Student: The target is small ribosomal subunit protein eS24 from unclassified Candidatus Bathyarchaeota: MELKHVTYRYNPLLERKEVYFEIDHSDVGSTPKRAEVRKLLAEHFGVEVGKVIVRKIETTTGTMVTRGEAHIYDSVEMAMFVEPDYILKRNQVITEEGEKAEEASEG

The starting nanobody is: EVQLLESGGGEVQPGGSLRLSCAASGFTISRYIMSWYRQAPGKQREWVSHINLFGLTGYAESVKGRFTISRDNAKNTLYLQMSSLRAEDTAVYYCARADIIDYGITLVWGQGTLVTVKP

Backbone model:
């Protein structure tokens, strides 16, 4: 899997990067999972995966390209304040009960 | 009902100081991202500074080191301390509350207060 066409703007009020990206997944053939996308973006930007919120991913049927949108927050606390619960759950930032998931290893 | 009432604008000499105040009612400012914007004649309104609900602050590069945002939660009031004022700081200054929406924000604005830096 390879990130392509990565662009972003910084939103100072929300303390986040607003990212647009594509993933070429022709080497693996399957649509990337949200957790895999989060890891790719975290590596690309040099940040903890817990700060990466994938908002939207979309693969055109029959293609090996996925397009998406993500938010990369300066802190997990801002992500939890700004993002709706259903997005936080999809990104495993909070549990199904709404509690903060286990933090990344950086302390 | 939500209100933001700015005050403290006026005329000042270059190098001078002013403190702007924004009295908020109808909501608790410590629960929101609060901000200052400004609009010079013929220009777009631009972000100046913000303070988030955790107390972290941000500043536009053009004002960094000269302006300080703060809040007094007991008085429900936002402040902008402006120092080392320059002619390019002349503008109407607006207090704003950021309301979170799906993919961004919308701003609730005050009426504005005029700051004029004169020679």
């Amino acid at each position: 899997m390879e990130l392509k066409h990565v662009t972003y703007r910084y939103n100072p009020l929300l303390e986040r990067k607003e990212v647009y990206f594509e993933i070429d997944h022709s080497d693996v053939g399957s649509t990337p999972k949200r957790a895999e996308v989060r890891k790719l973006l975290a590596e690309h930007f040099g940040v903890e995966v817990g700060k990466v919120i994938v908002r939207k991913i979309e693969t055109t049927t029959g293609t090996m390209v996925t397009r998406g949108e993500a938010h990369i927050y300066d802190s997990v606390e801002m992500a939890m304040f700004v993002e709706p619960d259903y997005i936080l759950k999809r990104n495993q930032v909070i549990t199904e009960e709404g509690e903060k998931a286990e933090e990344a290893s950086e302390g | 009902e939500v209100q933001l009432l700015e005050s403290g604008g006026g005329e000042v000499q270059p190098g001078g100081s002013l403190r702007l105040s924004c009295a908020a009612s109808g909501f608790t400012i410590s629960r929101y991202i609060m901000s200052w914007y400004r609009q010079a004649p013929g220009k777009q309104r631009e972000w100046v500074s913000h303070i988030n609900l955790f107390g972290l602050t941000g500043y536009a590069e053009s004002v960094k080191g000269r302006f300080t945002i703060s809040r007094d939660n007991a008085k429900n009031t936002l402040y902008l301390q402006m120092s080392s004022l320059r002619a390019e700081d002349t503008a109407v200054y607006y207090c704003a509350r950021a309301d979170i929406i799906d993919y961004g924000i919308t701003l609730v604005w005050g009426q504005g207060t005029l700051v004029t830096v004169k020679p």

All structures and binding effects here are computed predictions, not laboratory measurements.

The first trial puts leucine in place of the binder's Asn52, a CDR2 residue that hydrogen-bonds to target Glu15. What happens?

Tutor: It is a large predicted loss, so the starting design remains the incumbent, the best so far. The variant has no reliable placement on the target. Leucine is similar in size to asparagine, but its side chain cannot donate a hydrogen bond, which probably leaves Glu15 short of a partner.

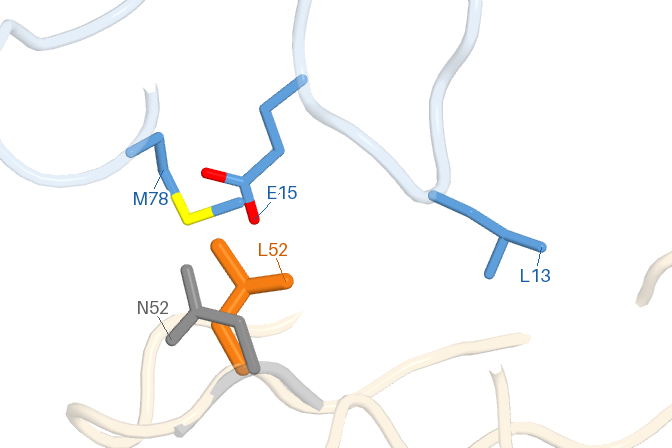
Leucine in place of Asn52, overlaid on the earlier pose near target Leu13, Glu15 and Met78, with the old side chain gray, the new one orange and target residues blue. In every panel, a dashed line is a polar contact in that particular model; only those that persist from model to model count as bonds in the text.

Student: Next come valine in place of Ser35, leucine in place of His50 and alanine in place of Leu56. Ser35 grazes target Leu13, and Leu56 grazes target Glu15. His50 rests against Leu13 and hydrogen-bonds to Glu15 and the backbone of target Pro12.

Tutor: This variant is a poorer predicted binder and is dropped. Its contacts are uncertain. Losing the histidine's hydrogen bonds is a plausible cause, though this trial cannot separate the mutations.

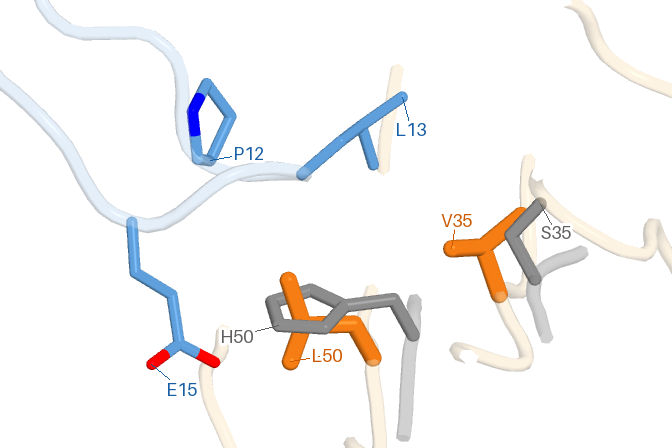
Leucine in place of His50 and valine in place of Ser35, with target Pro12, Leu13 and Glu15.

Student: What about only asparagine in place of His50, keeping a polar group by target Pro12, Leu13 and Glu15?

Tutor: That is also predicted to diminish binding, so His50 stays. No dependable complex emerges. Asparagine can form hydrogen bonds, but may lack the ring's reach and packing surface.

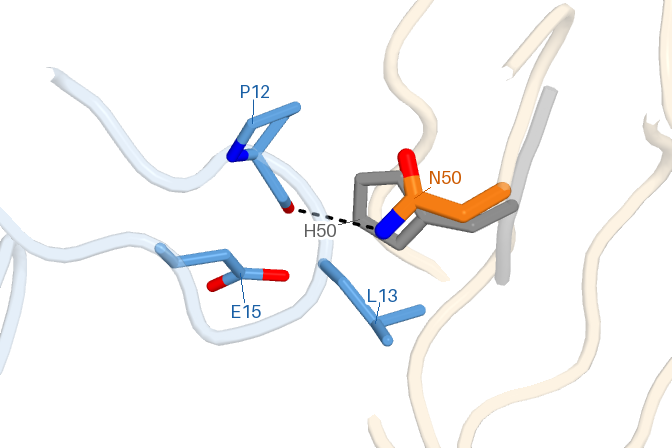
Asparagine in place of His50, with target Pro12, Leu13 and Glu15.

Student: Now take isoleucine in place of Phe54, valine in place of Ile100 and aspartate in place of Tyr103. In CDR2, Phe54 lies against target Glu77 and Met78. In CDR3, Ile100 meets target Phe81 and Val82, and Tyr103 meets target Arg55.

Tutor: The combination is expected to be a weaker binder and is set aside. Its position on the target is unclear. Each new side chain is smaller, so lost packing may contribute.

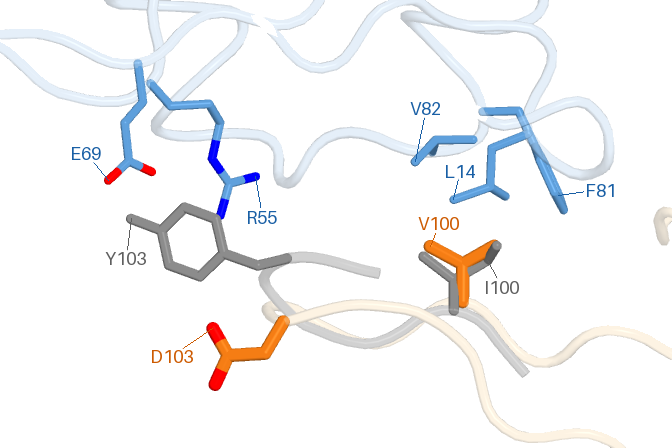
Valine in place of Ile100 and aspartate in place of Tyr103, with target Arg55, Phe81 and Val82.

Student: And leucine in place of both Phe54 and Ile100, facing that same helical patch, with threonine in place of Ile105, which covers target Leu13 and Leu14?

Tutor: Another predicted loss leaves the incumbent unchanged. The new contacts cannot be trusted, but the leucines may have the wrong shape, or threonine may be too small and polar for the target's greasy loop.

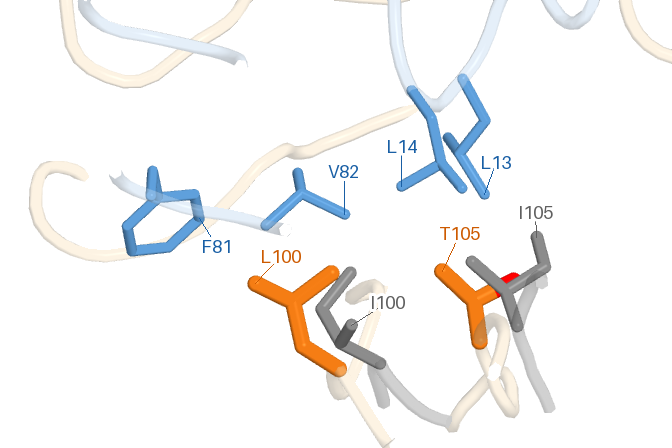
Leucine in place of Ile100 and threonine in place of Ile105, with target Leu13, Leu14, Phe81 and Val82.

Student: How does proline in place of Leu53 fare? That CDR2 leucine touches target Phe81.

Tutor: It is predicted to boost binding, and the variant becomes the incumbent. Pro53 still touches Phe81. Binder Asn52 now reaches target Met78 and binder Phe54 reaches Phe81, while the binder's framework residues Tyr37 and Trp47 lose contact with target Leu13. Proline restricts the backbone, and may hold CDR2 in a shape that suits the target's helix.

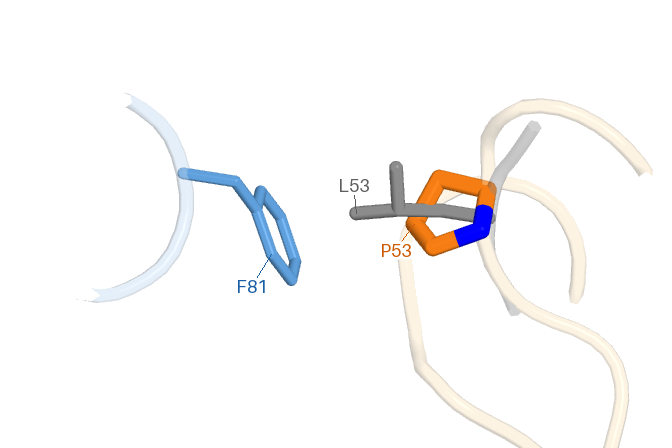
Proline in place of Leu53, with target Phe81.

Student: With Pro53 carried forward, Phe54 contacts target Glu77, Met78 and Phe81. What does histidine in place of Phe54 do?

Tutor: It is predicted to be severely damaging, and Phe54 is retained. There is no convincing bound arrangement. A smaller, more polar ring probably makes a poor partner for the target's methionine and phenylalanine.

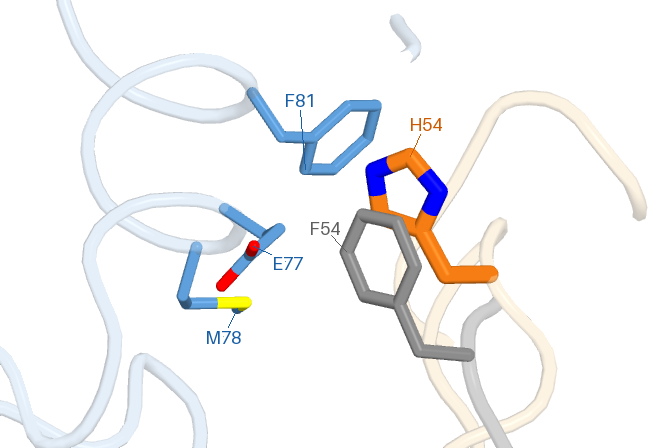
Histidine in place of Phe54, with target Glu77, Met78 and Phe81.

Student: In CDR1, the incumbent's Ile33 sits among target Leu13, Met78 and Phe81. What about tryptophan in place of Ile33?

Tutor: That makes a far poorer predicted binder, so isoleucine stays. The variant cannot be placed with confidence. This position lies where the target's loop and helix meet, and the bulky indole may not fit.

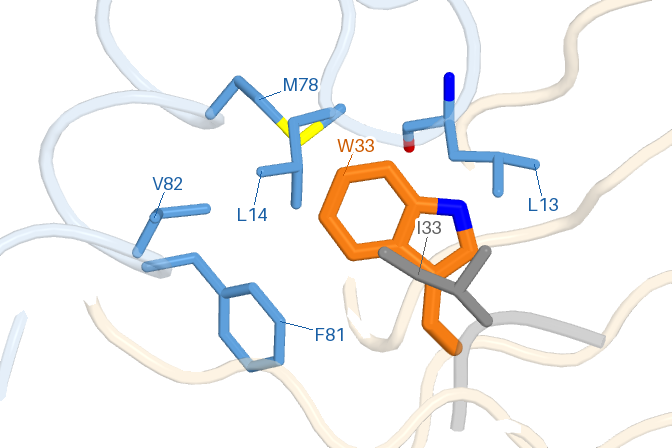
Tryptophan in place of Ile33, with target Leu13, Leu14, Met78, Phe81 and Val82.

Student: The next trial has serine in place of Thr28, asparagine in place of Ser30 and serine in place of Leu56. The two CDR1 residues make no lasting target contact, and Leu56 only brushes target Glu15.

Tutor: Together they give a predicted gain, and all three enter the incumbent. Ser28 and Asn30 still have no steady partner, and Ser56 still just brushes Glu15, so the contacts do not explain the result.

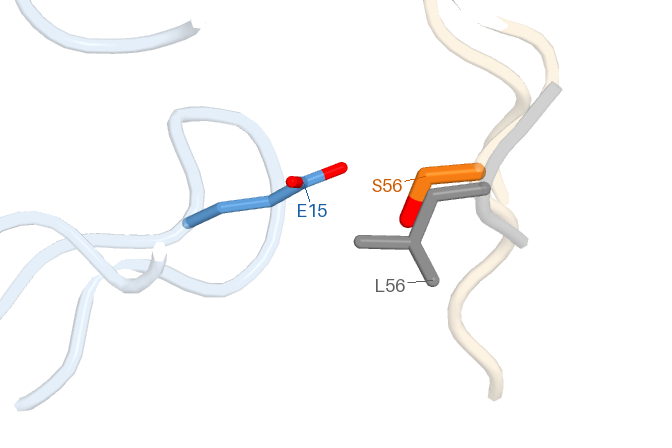
Serine in place of Leu56, with target Glu15.

Student: What about arginine in place of Phe54, the ring lying against target Glu77, Met78 and Phe81?

Tutor: It is predicted to diminish binding sharply and is not kept. Arg54 forms a salt bridge with Glu77, but touches neither Met78 nor Phe81. Binder His50, Asn52 and Tyr103 also stop packing against target Glu15, Met78 and Arg55, respectively. The charge pair apparently cannot repay the lost hydrophobic packing.

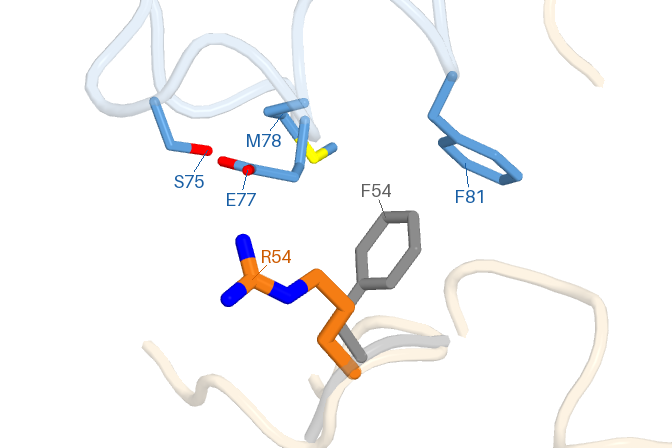
Arginine in place of Phe54, with target Ser75, Glu77, Met78 and Phe81.

Student: Now CDR3 gets aspartate in place of Ile100, lysine in place of Asp102 and phenylalanine in place of Tyr103. Ile100 contacts target Phe81 and Val82, Asp102 hydrogen-bonds through its backbone to target Arg55, and Tyr103 leans on that arginine.

Tutor: The set is predicted to be tolerated, with about the same binding, so the incumbent stands. Asp100 and Phe103 have no steady target contact. However, Lys102 hydrogen-bonds to the backbone of target Phe81 and Glu83 and rests on target Pro84, while binder Ile101 picks up Val82. The new contacts seem to offset those lost.

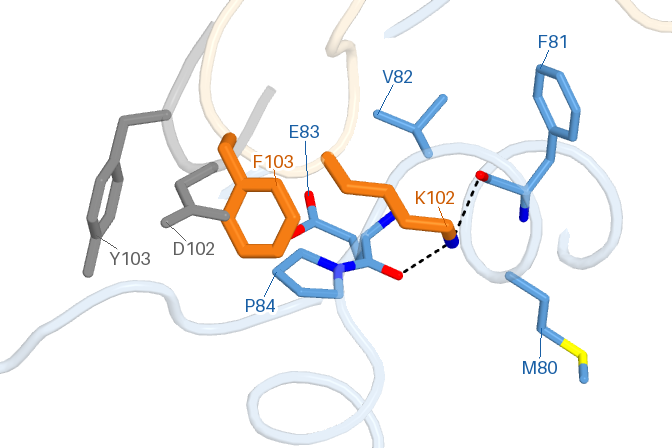
Lysine in place of Asp102 and phenylalanine in place of Tyr103, with the old binder overlaid on the new pose near target Phe81, Val82, Glu83 and Pro84.

Student: Consider serine in place of Pro53, tyrosine in place of Phe54 and tyrosine in place of Thr106. Pro53 touches target Phe81, Phe54 spans target Glu77, Met78 and Phe81, and Thr106 has no regular partner.

Tutor: A much weaker binder is expected, and none of these is carried forward. No clear binding mode appears. Serine may loosen CDR2, or the hydroxyl of Tyr54 may fit badly, but no single mutation can be blamed.

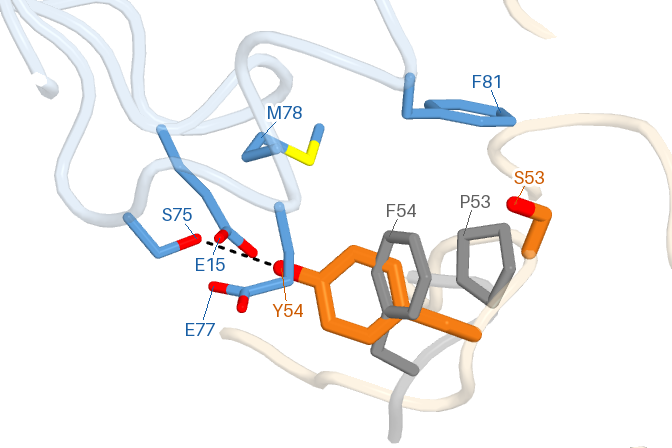
Tyrosine in place of Phe54 and serine in place of Pro53, with target Glu77, Met78 and Phe81.

Student: What does valine in place of Ser35 do on its own? That CDR1 serine only skims target Leu13.

Tutor: Predicted binding is essentially unchanged, so Ser35 remains. Val35 packs against Leu13, and binder Ser56 gains a hydrogen bond to target Glu15. Added contacts evidently do not guarantee a predicted gain.

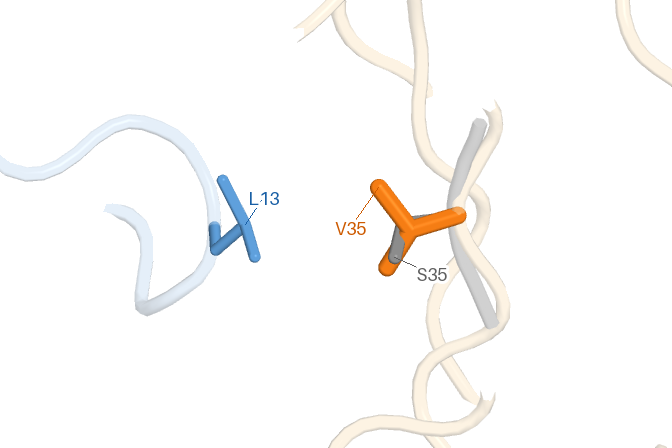
Valine in place of Ser35, with target Leu13.

Student: And phenylalanine in place of Asn52, which hydrogen-bonds to target Glu15 and touches target Met78?

Tutor: The predicted loss is large, and the incumbent keeps Asn52. The modelled complex is too uncertain to read. Like leucine, phenylalanine offers Glu15 no side-chain hydrogen bond, and its bulk may add crowding.

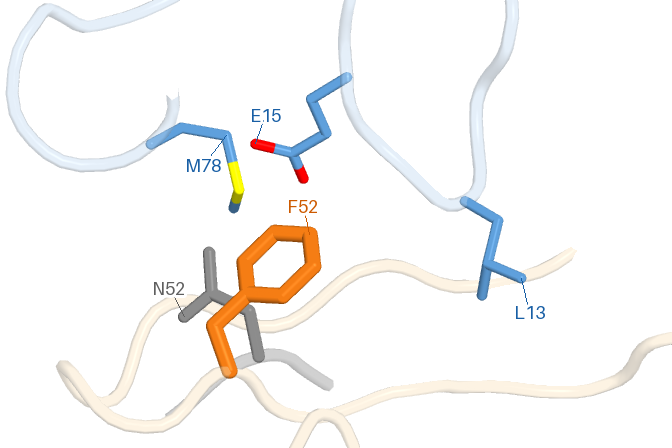
Phenylalanine in place of Asn52, with target Leu13, Glu15 and Met78.

Student: How about tyrosine in place of Ile105, the CDR3 residue against target Leu13 and Leu14?

Tutor: This mutation is predicted to be advantageous and joins the incumbent. Tyr105 contacts both leucines. The backbone of binder Tyr103 gains a hydrogen bond to target Arg16, while binder Ile100 loses target Phe81. The broad ring may cover the leucines better and shift how CDR3 sits.

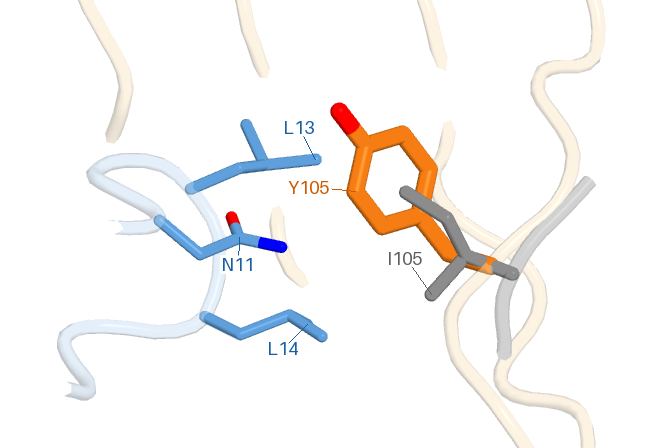
Tyrosine in place of Ile105, with target Asn11, Leu13 and Leu14.

Student: Next are serine in place of Asn30, tyrosine in place of Asn52 and leucine in place of Ile100. Asn30 has no stable contact, Asn52 engages target Glu15 and Met78, and Ile100 touches target Val82.

Tutor: The result is a much poorer predicted binder and is discarded. Its binding geometry is unresolved. Tyr52 is a reasonable suspect, given the other replacements there, but the accompanying mutations may contribute.

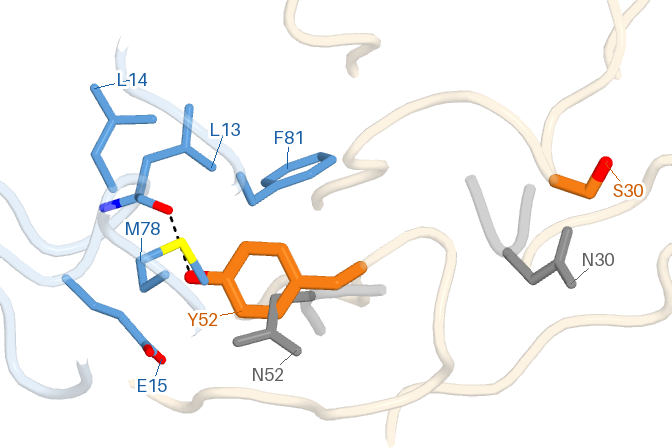
Tyrosine in place of Asn52 and serine in place of Asn30, with target Leu13, Glu15, Met78 and Phe81.

Student: What happens with aspartate in place of Tyr105, which lies over target Leu13 and Leu14?

Tutor: It is predicted to be highly damaging, so Tyr105 stays. Asp105 touches only Leu14, and the backbone of binder Asp102 loses its hydrogen bond to target Arg55. A short, charged side chain probably covers the leucines poorly and is costly to pull out of water.

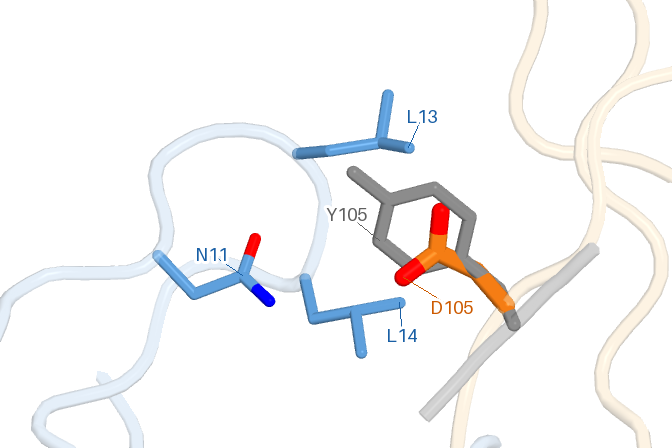
Aspartate in place of Tyr105, with target Asn11, Leu13 and Leu14.

Student: Which design is best overall?

Tutor: The incumbent carrying Ser28, Asn30, Pro53, Ser56 and Tyr105. It is a far better predicted binder than the start, with a confidently modelled interface. Its sequence is: EVQLLESGGGEVQPGGSLRLSCAASGFSINRYIMSWYRQAPGKQREWVSHINPFGSTGYAESVKGRFTISRDNAKNTLYLQMSSLRAEDTAVYYCARADIIDYGYTLVWGQGTLVTVKP

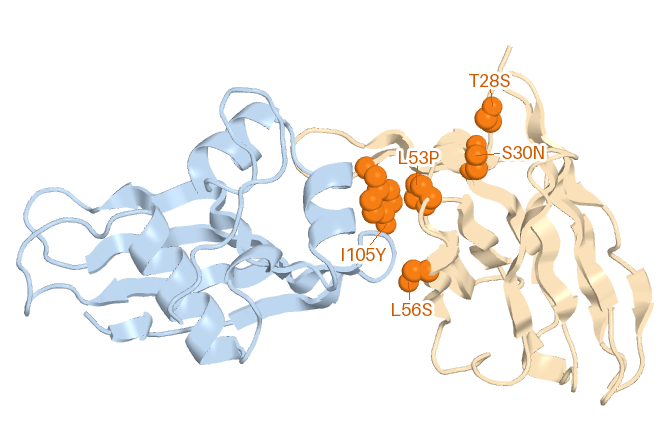
The whole final complex, with the target pale blue, the binder pale orange and side chains that differ from the start as orange spheres.

Student: So what does this target want from a binder?

Tutor: The predictions favor covering two hydrophobic patches while giving target Glu15 polar partners. On the helical patch around target Met78, Phe81 and Val82, they favor proline at binder position 53 and phenylalanine at 54. On the loop bearing target Leu13 and Leu14, they favor a broad side chain at 105, with tyrosine ahead of isoleucine. Binder Ile33 bridges the patches with a compact hydrophobic group, and His50 and Asn52 supply the hydrogen bonds to Glu15. Binder positions 100 to 103 add packing and backbone hydrogen bonds, and seem more adaptable when other contacts compensate.

The predictions argue against tryptophan at binder position 33, shortening His50 to asparagine, greasy or aromatic residues at 52, and aspartate at 105. They also disfavor trading the nonpolar ring of Phe54 for a polar or charged side chain, even one that forms a salt bridge.